Researcher: The binder covers a helix on Drosophila cofilin/actin-depolymerizing factor homolog, along with the nearby N-terminus and part of a strand.

The target is: MASGVTVSDVCKTTYEEIKKDKKHRYVIFYIRDEKQIDVETVADRNAEYDQFLEDIQKCGPGECRYGLFDFEYMHQCQGTSESSKKQKLFLMSWCPDTAKVKKKMLYSSSFDALKKSLVGVQKYIQATDLSEASREAVEEKLRATDRQ

The starting minibinder, 94 residues long, is: NEYVEDLFLGVELAYEMRNNEQTFRKLIKLFYELATELAEEAKHMPRHSREIKRLLKKIKRRLIKMYREGRASDKEFKEVYNLLEKVEALVESN

Co-folded model of the target and the binder:
Amino acid sequence: MASGVTVSDVCKTTYEEIKKDKKHRYVIFYIRDEKQIDVETVADRNAEYDQFLEDIQKCGPGECRYGLFDFEYMHQCQGTSESSKKQKLFLMSWCPDTAKVKKKMLYSSSFDALKKSLVGVQKYIQATDLSEASREAVEEKLRATDRQ
Amino acid sequence: NEYVEDLFLGVELAYEMRNNEQTFRKLIKLFYELATELAEEAKHMPRHSREIKRLLKKIKRRLIKMYREGRASDKEFKEVYNLLEKVEALVESN
């Protein structure tokens, strides 16, 4: 209730389709009319990380977005040649330094409401530029959550 | 004035998020940036509406409330409050 911004039911439904049904690779959210978090873009399982970076930036330099991504990477067990495929859900807040201050305030204050609506997200990432949003930066943060 | 309306939104959001330390600190930083911009704009504006003066008063009251509740450090409060006092003085002198 902080900003008065709500999370639409379609955000929750789309999230469950990603988390449980593995129907989509990622979803981009935005705040519609300064009142409601809603879905902007949904991408299929074949989408690459570069497509995610393109889509989250599509709004332009003065705007912010959220992104939920189902990220996959290979984890090599210590001392063996064995590896396993890891899958982690992350939720990104994209608030570039060029974004309007009002947008930064609304997205920053609404992030907790979105987190609470999307139960089971494993990592939350705040990114202000492409280096922080890069595949490499995100992968490093996700690997840090691995059990030994 | 859009700066003043955005400042009011900013202080309201900071107050609402006062129990989320990370978000609160981010909002206070953004609020300070915006107040700094308003201070520069106020130097060059010849006249200000009654609405702007009213909103500045509301913003100051909300800042005092946060200070009394222990959500702003003495330094943060003093810096933001002093900046708003300068803005208010410029608005009232025009």

Modeller: That target helix presents hydrophobic Val101 and Met105 among lysines and serines, and the binder's first two helices lie against it. All structures and outcomes here come from computation, not from experiment.

Researcher: As a first step, what happens to binding in the binder's Gln22Glu variant?

Modeller: It likely stays put. On helix 2, Gln22 only grazes target Gln126, and glutamate stays similarly peripheral, brushing target Lys115 and Gln126. The start remains the running best.

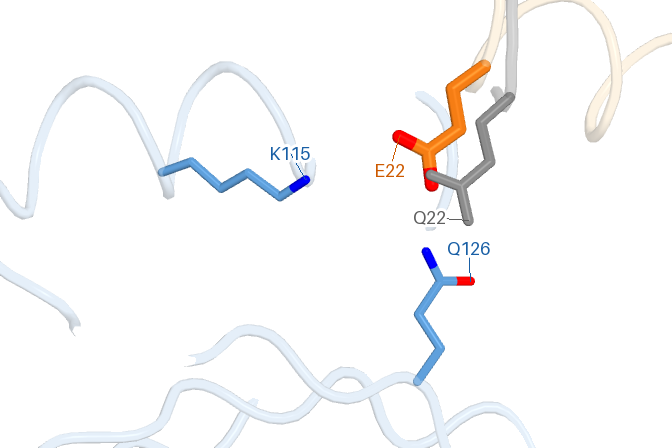
Gln22Glu near target Lys115 and Gln126, with the old side chain gray, the new one orange and target residues blue. Dashes in these pictures mark polar contacts in a single prediction; the discussion ignores those that don't recur across predictions.

Researcher: If we swap in Leu34Ala, does the binder hold onto the target any differently?

Modeller: Yes, it is predicted to lose hold. Leu34, on helix 2, rests against target Val101 and Met105, whereas alanine hardly reaches Val101. Made alone, the substitution probably leaves a hydrophobic gap, and it is dropped.

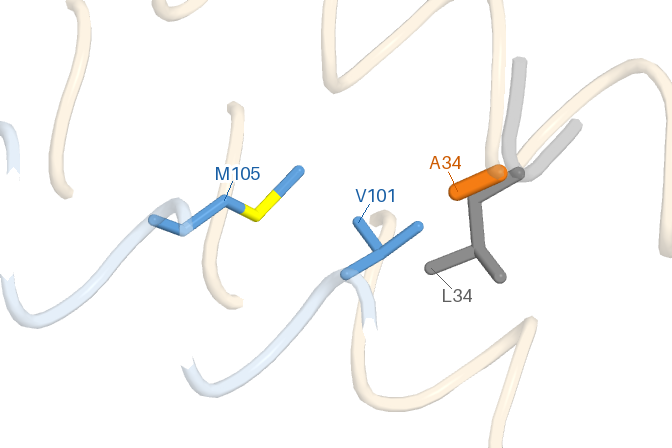
Leu34Ala beside target Val101 and Met105.

Researcher: How is the thermodynamic favourability of binding affected by Leu30Tyr?

Modeller: It is computed to be about the same. Tyrosine on helix 2 covers target Val101, Lys104 and Met105 as leucine does, so a ring seems tolerated without adding much. Leucine stays.

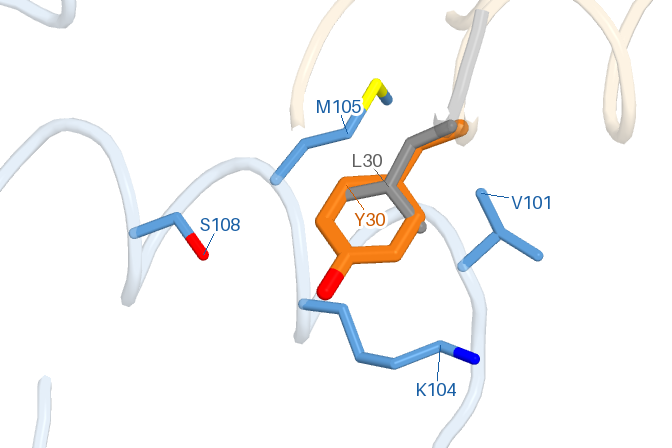
Leu30Tyr with target Val101, Lys104, Met105 and Ser108.

Researcher: Is Leu13His/Gln22Phe worth synthesizing if my goal is tighter binding?

Modeller: No, it is predicted to bind far worse, with no reliable bound arrangement. Leu13, on helix 1, ordinarily meets target Ser3, Met105 and Ser109, while Gln22 lies at the rim. Burying polar histidine is a plausible cause, but the substitutions are not separated. Neither is kept.

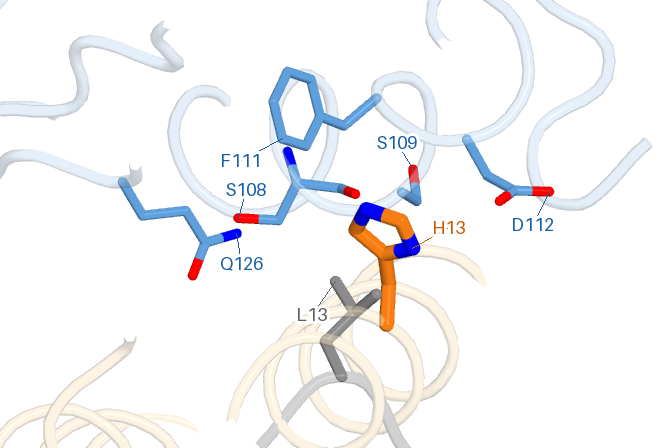
Leu13His, with the old binder overlaid on the new pose, and target Ser108, Ser109, Phe111, Asp112 and Gln126.

Researcher: For binding, is Met17Ala/Leu30Tyr an upgrade or a downgrade?

Modeller: A predicted downgrade, so the start stands. Met17, on helix 1, leans on target Ala2 and Ser109, and alanine loses both. Tyr30 retains leucine's partners and is neutral alone, which points to the shortened side chain at 17.

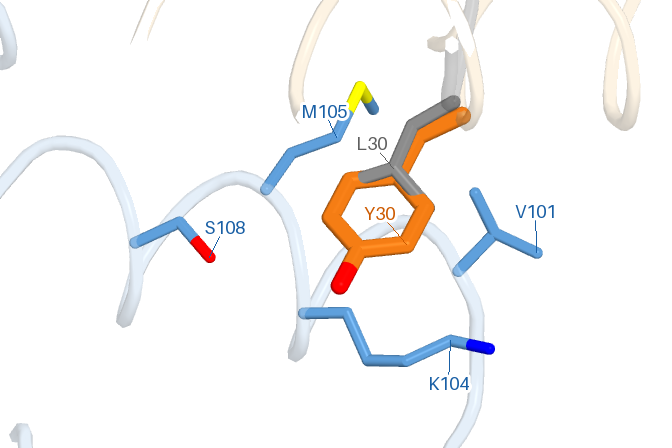
Leu30Tyr from this pair, with target Val101, Lys104, Met105 and Ser108.

Researcher: Does Thr23Asn/Leu27Asn leave binding unchanged?

Modeller: No, predicted binding falls sharply, and the binder's placement becomes uncertain. On helix 2, Thr23 skims target Ser108 and Ser109, and Leu27 presses against target Met105. An amide probably suits that methionine poorly, though either substitution could contribute. Both are dropped.

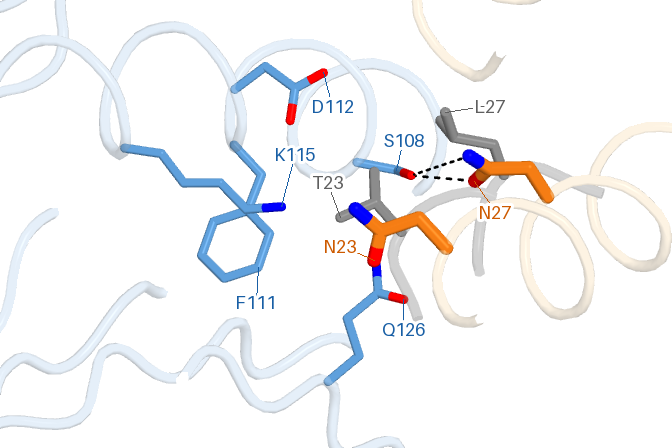
Thr23Asn/Leu27Asn, with the old binder overlaid on the new pose, and target Ser108, Phe111, Asp112, Lys115 and Gln126.

Researcher: What happens to binding with Glu37Leu?

Modeller: It likely stays put. Neither side chain at this helix 2 position keeps contact with the target, so leucine apparently has nothing there to cover. Glutamate stays.

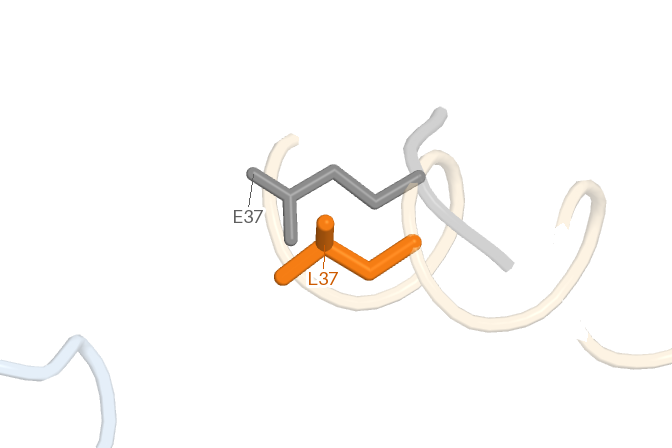
Glu37Leu, with no target residue close enough to draw.

Researcher: With Lys53Ile, does the binder hold on any differently?

Modeller: Yes, it is predicted to hold on better, and this becomes the running best. Neither lysine nor isoleucine at this helix 3 position engages the target, so the contacts do not explain the gain.

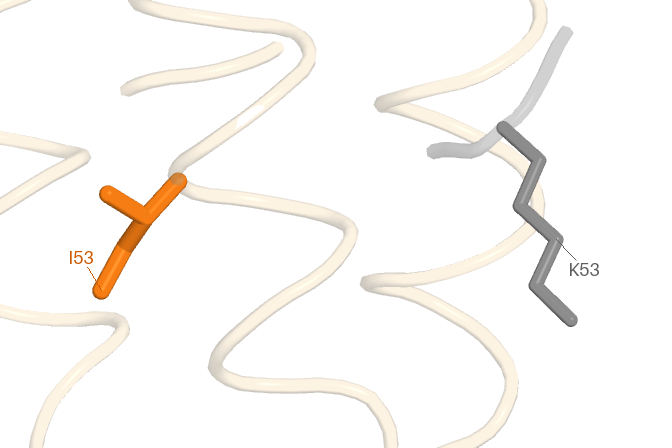
Lys53Ile, with the old binder overlaid on the new pose and no target residue nearby.

Researcher: On that background, how does Asp6Trp affect the favourability of binding?

Modeller: It drops steeply in the prediction, leaving no dependable pose. Asp6, on helix 1, lies against target Lys102. Tryptophan removes a complementary charge and adds bulk, and either could be responsible. Aspartate stays.

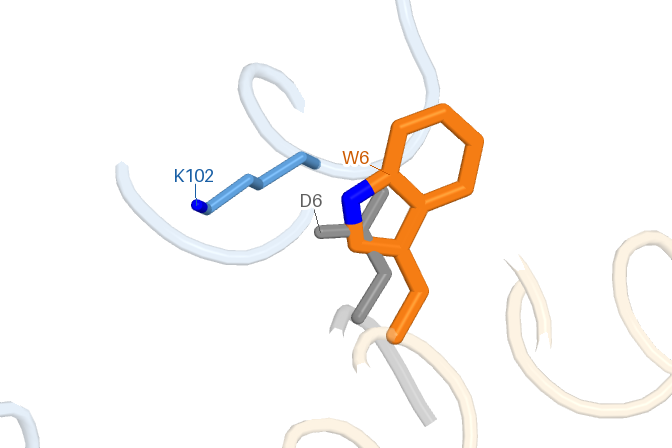
Asp6Trp beside target Lys102.

Researcher: Is Gly10Met worth making for tighter binding?

Modeller: No, expected binding is far worse, and the complex cannot be placed with confidence. Gly10, on helix 1, just touches target Met105. A long side chain probably crowds that close approach, so glycine is retained.

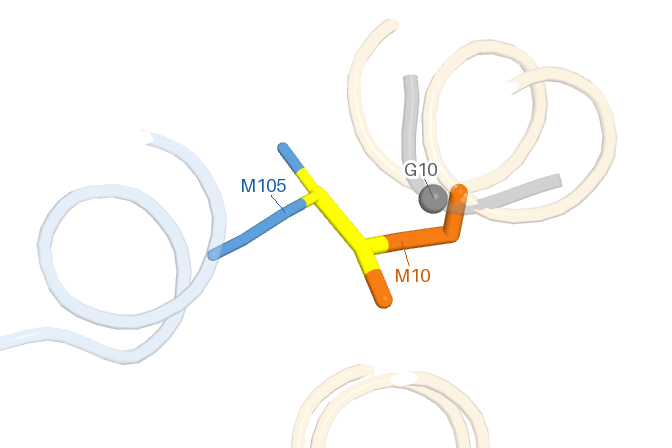
Gly10Met beside target Met105.

Researcher: Is Asn82Lys an upgrade or a downgrade?

Modeller: Neither; it is modelled as a sideways move. This helix 4 position has no lasting target contact with either side chain, and the running best is unchanged.

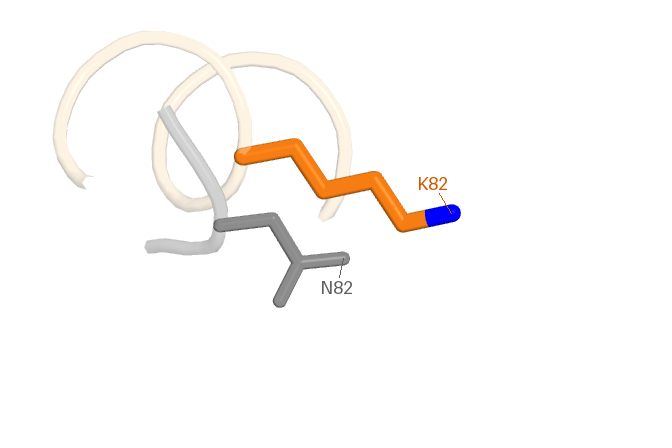
Asn82Lys, with no target residue in drawing range.

Researcher: Does Leu27His leave binding unchanged?

Modeller: No, computed binding goes down a long way. Histidine still meets target Met105 and Ser109, as leucine does in the running best, while binder Lys26 shifts its hydrogen bond from target Gln126 to Ser108. Together with the asparagine variant, this suggests position 27 needs a hydrophobic side chain. Leucine stays.

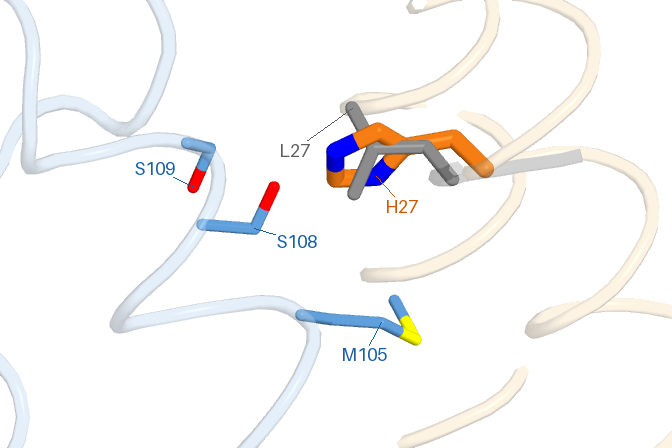
Leu27His with target Met105, Ser108 and Ser109.

Researcher: What happens to binding in the Phe31Met/Leu34Ala variant?

Modeller: It is predicted to go up, and both join the running best. On helix 2, Phe31 has no steady target contact, but methionine lightly touches target Met105. Ala34 again gives up leucine's packing, and binder Glu33 gains a salt bridge to target Lys104. Since Leu34Ala alone hurts the starting design, flexible methionine may compensate by letting the helix settle differently, although Phe31Met is never tried alone.

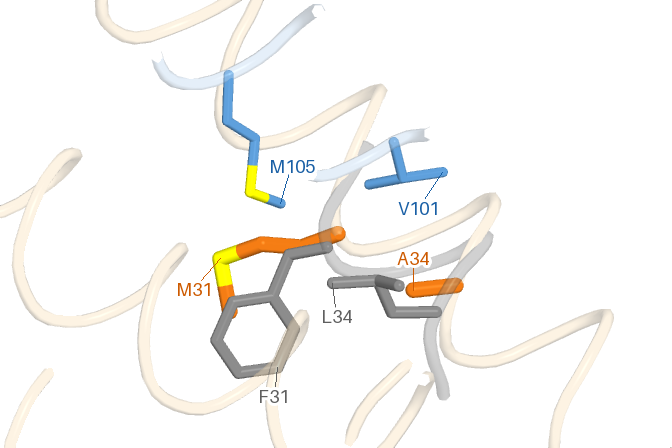
Phe31Met/Leu34Ala with target Val101 and Met105.

Researcher: If we swap in Lys26Ala/Leu30Trp, does the hold change?

Modeller: Yes, the predicted hold is much weaker. Ala26 loses lysine's hydrogen bond and packing with target Gln126. Trp30 keeps target Lys104 and Met105 and reaches Ser108, but binder Glu33 loses its salt bridge. Lost polar contacts, excess bulk or both could be responsible, and neither substitution is kept.

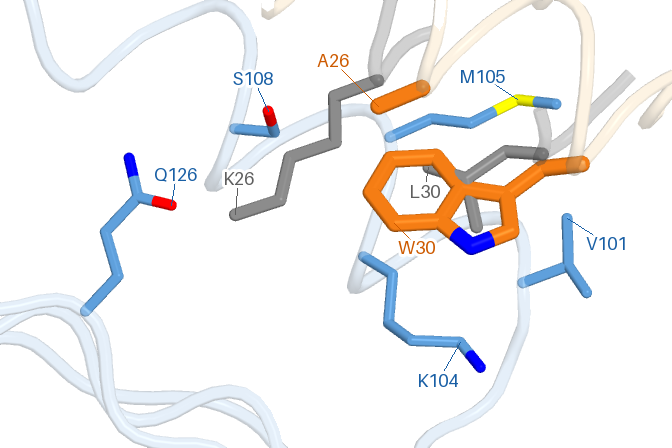
Lys26Ala/Leu30Trp with target Val101, Lys104, Met105, Ser108 and Gln126.

Researcher: How is the favourability of binding affected by Gln22Glu/Leu84Val?

Modeller: It goes up slightly in the prediction, making this the running best. Glu22 now hydrogen bonds to target Gln126, which glutamine only brushes. Position 84, on helix 4, stays off the target with either side chain. The new bond may help, but Gln22Glu alone is neutral in the first step, so the credit is unresolved.

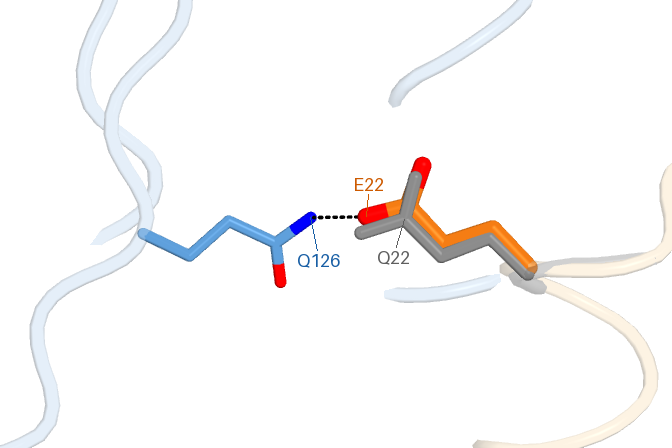
Gln22Glu beside target Gln126.

Researcher: Is Asn20Tyr worth synthesizing for tighter binding?

Modeller: No, it is expected to bind far worse, and no trustworthy pose emerges. Asn20 sits in the loop between the first two helices, just reaching target Asp112. A bulky ring may disturb the turn or crowd the target. Asparagine stays.

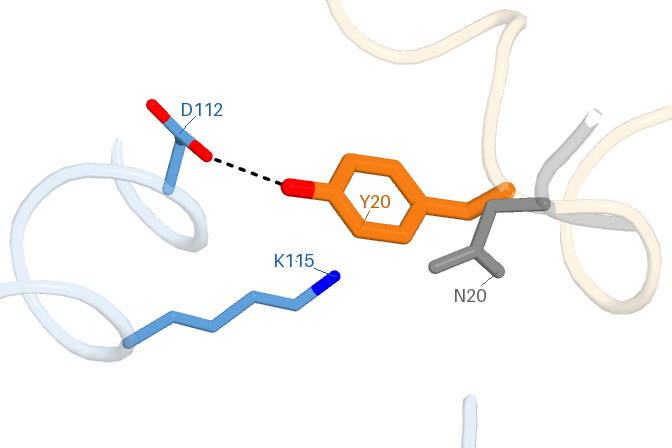
Asn20Tyr, with the old binder overlaid on the new pose, and target Asp112 and Lys115.

Researcher: Which design ranks best overall?

Modeller: Gln22Glu/Phe31Met/Leu34Ala/Lys53Ile/Leu84Val, which has a confidently modelled interface and far better predicted binding than the start.

Its sequence is: NEYVEDLFLGVELAYEMRNNEETFRKLIKLMYEAATELAEEAKHMPRHSREIIRLLKKIKRRLIKMYREGRASDKEFKEVYNLVEKVEALVESN

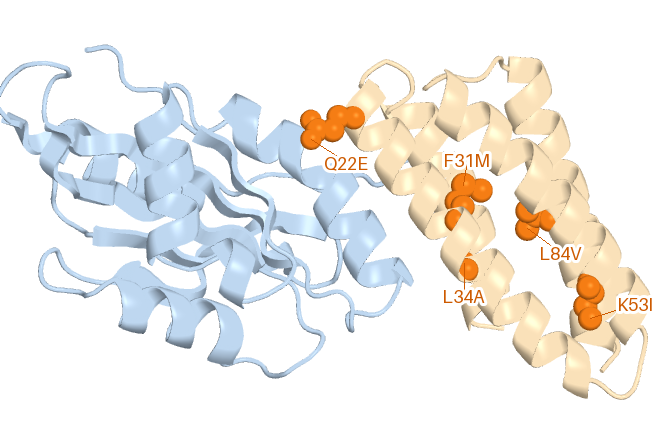
The whole final complex, with the target pale blue, the binder pale orange and side chains differing from the start as orange spheres.

Researcher: What does this target want from a binder?

Modeller: The predictions favor a hydrophobic centre, with binder Leu9, Leu13, Leu27 and Leu30 around target Met105 and Gly10 leaving room. Position 30 also accepts tyrosine, and Ala34 is favored when paired with Met31.

Around that centre they favor complementary polar side chains. Binder Glu2 and Glu33 pair with target Lys100 and Lys104, binder Glu12 hydrogen bonds to the backbone of target Met1, and binder Glu22 and Lys26 bond to target Gln126. Binder Ile53 helps without an evident contact.

In the binder, they argue against polar residues at 27, bulk at 6, 10 or 20, and alanine at 17 or, by itself, at 34. Leu13His/Gln22Phe and Lys26Ala/Leu30Trp are disfavored as pairs.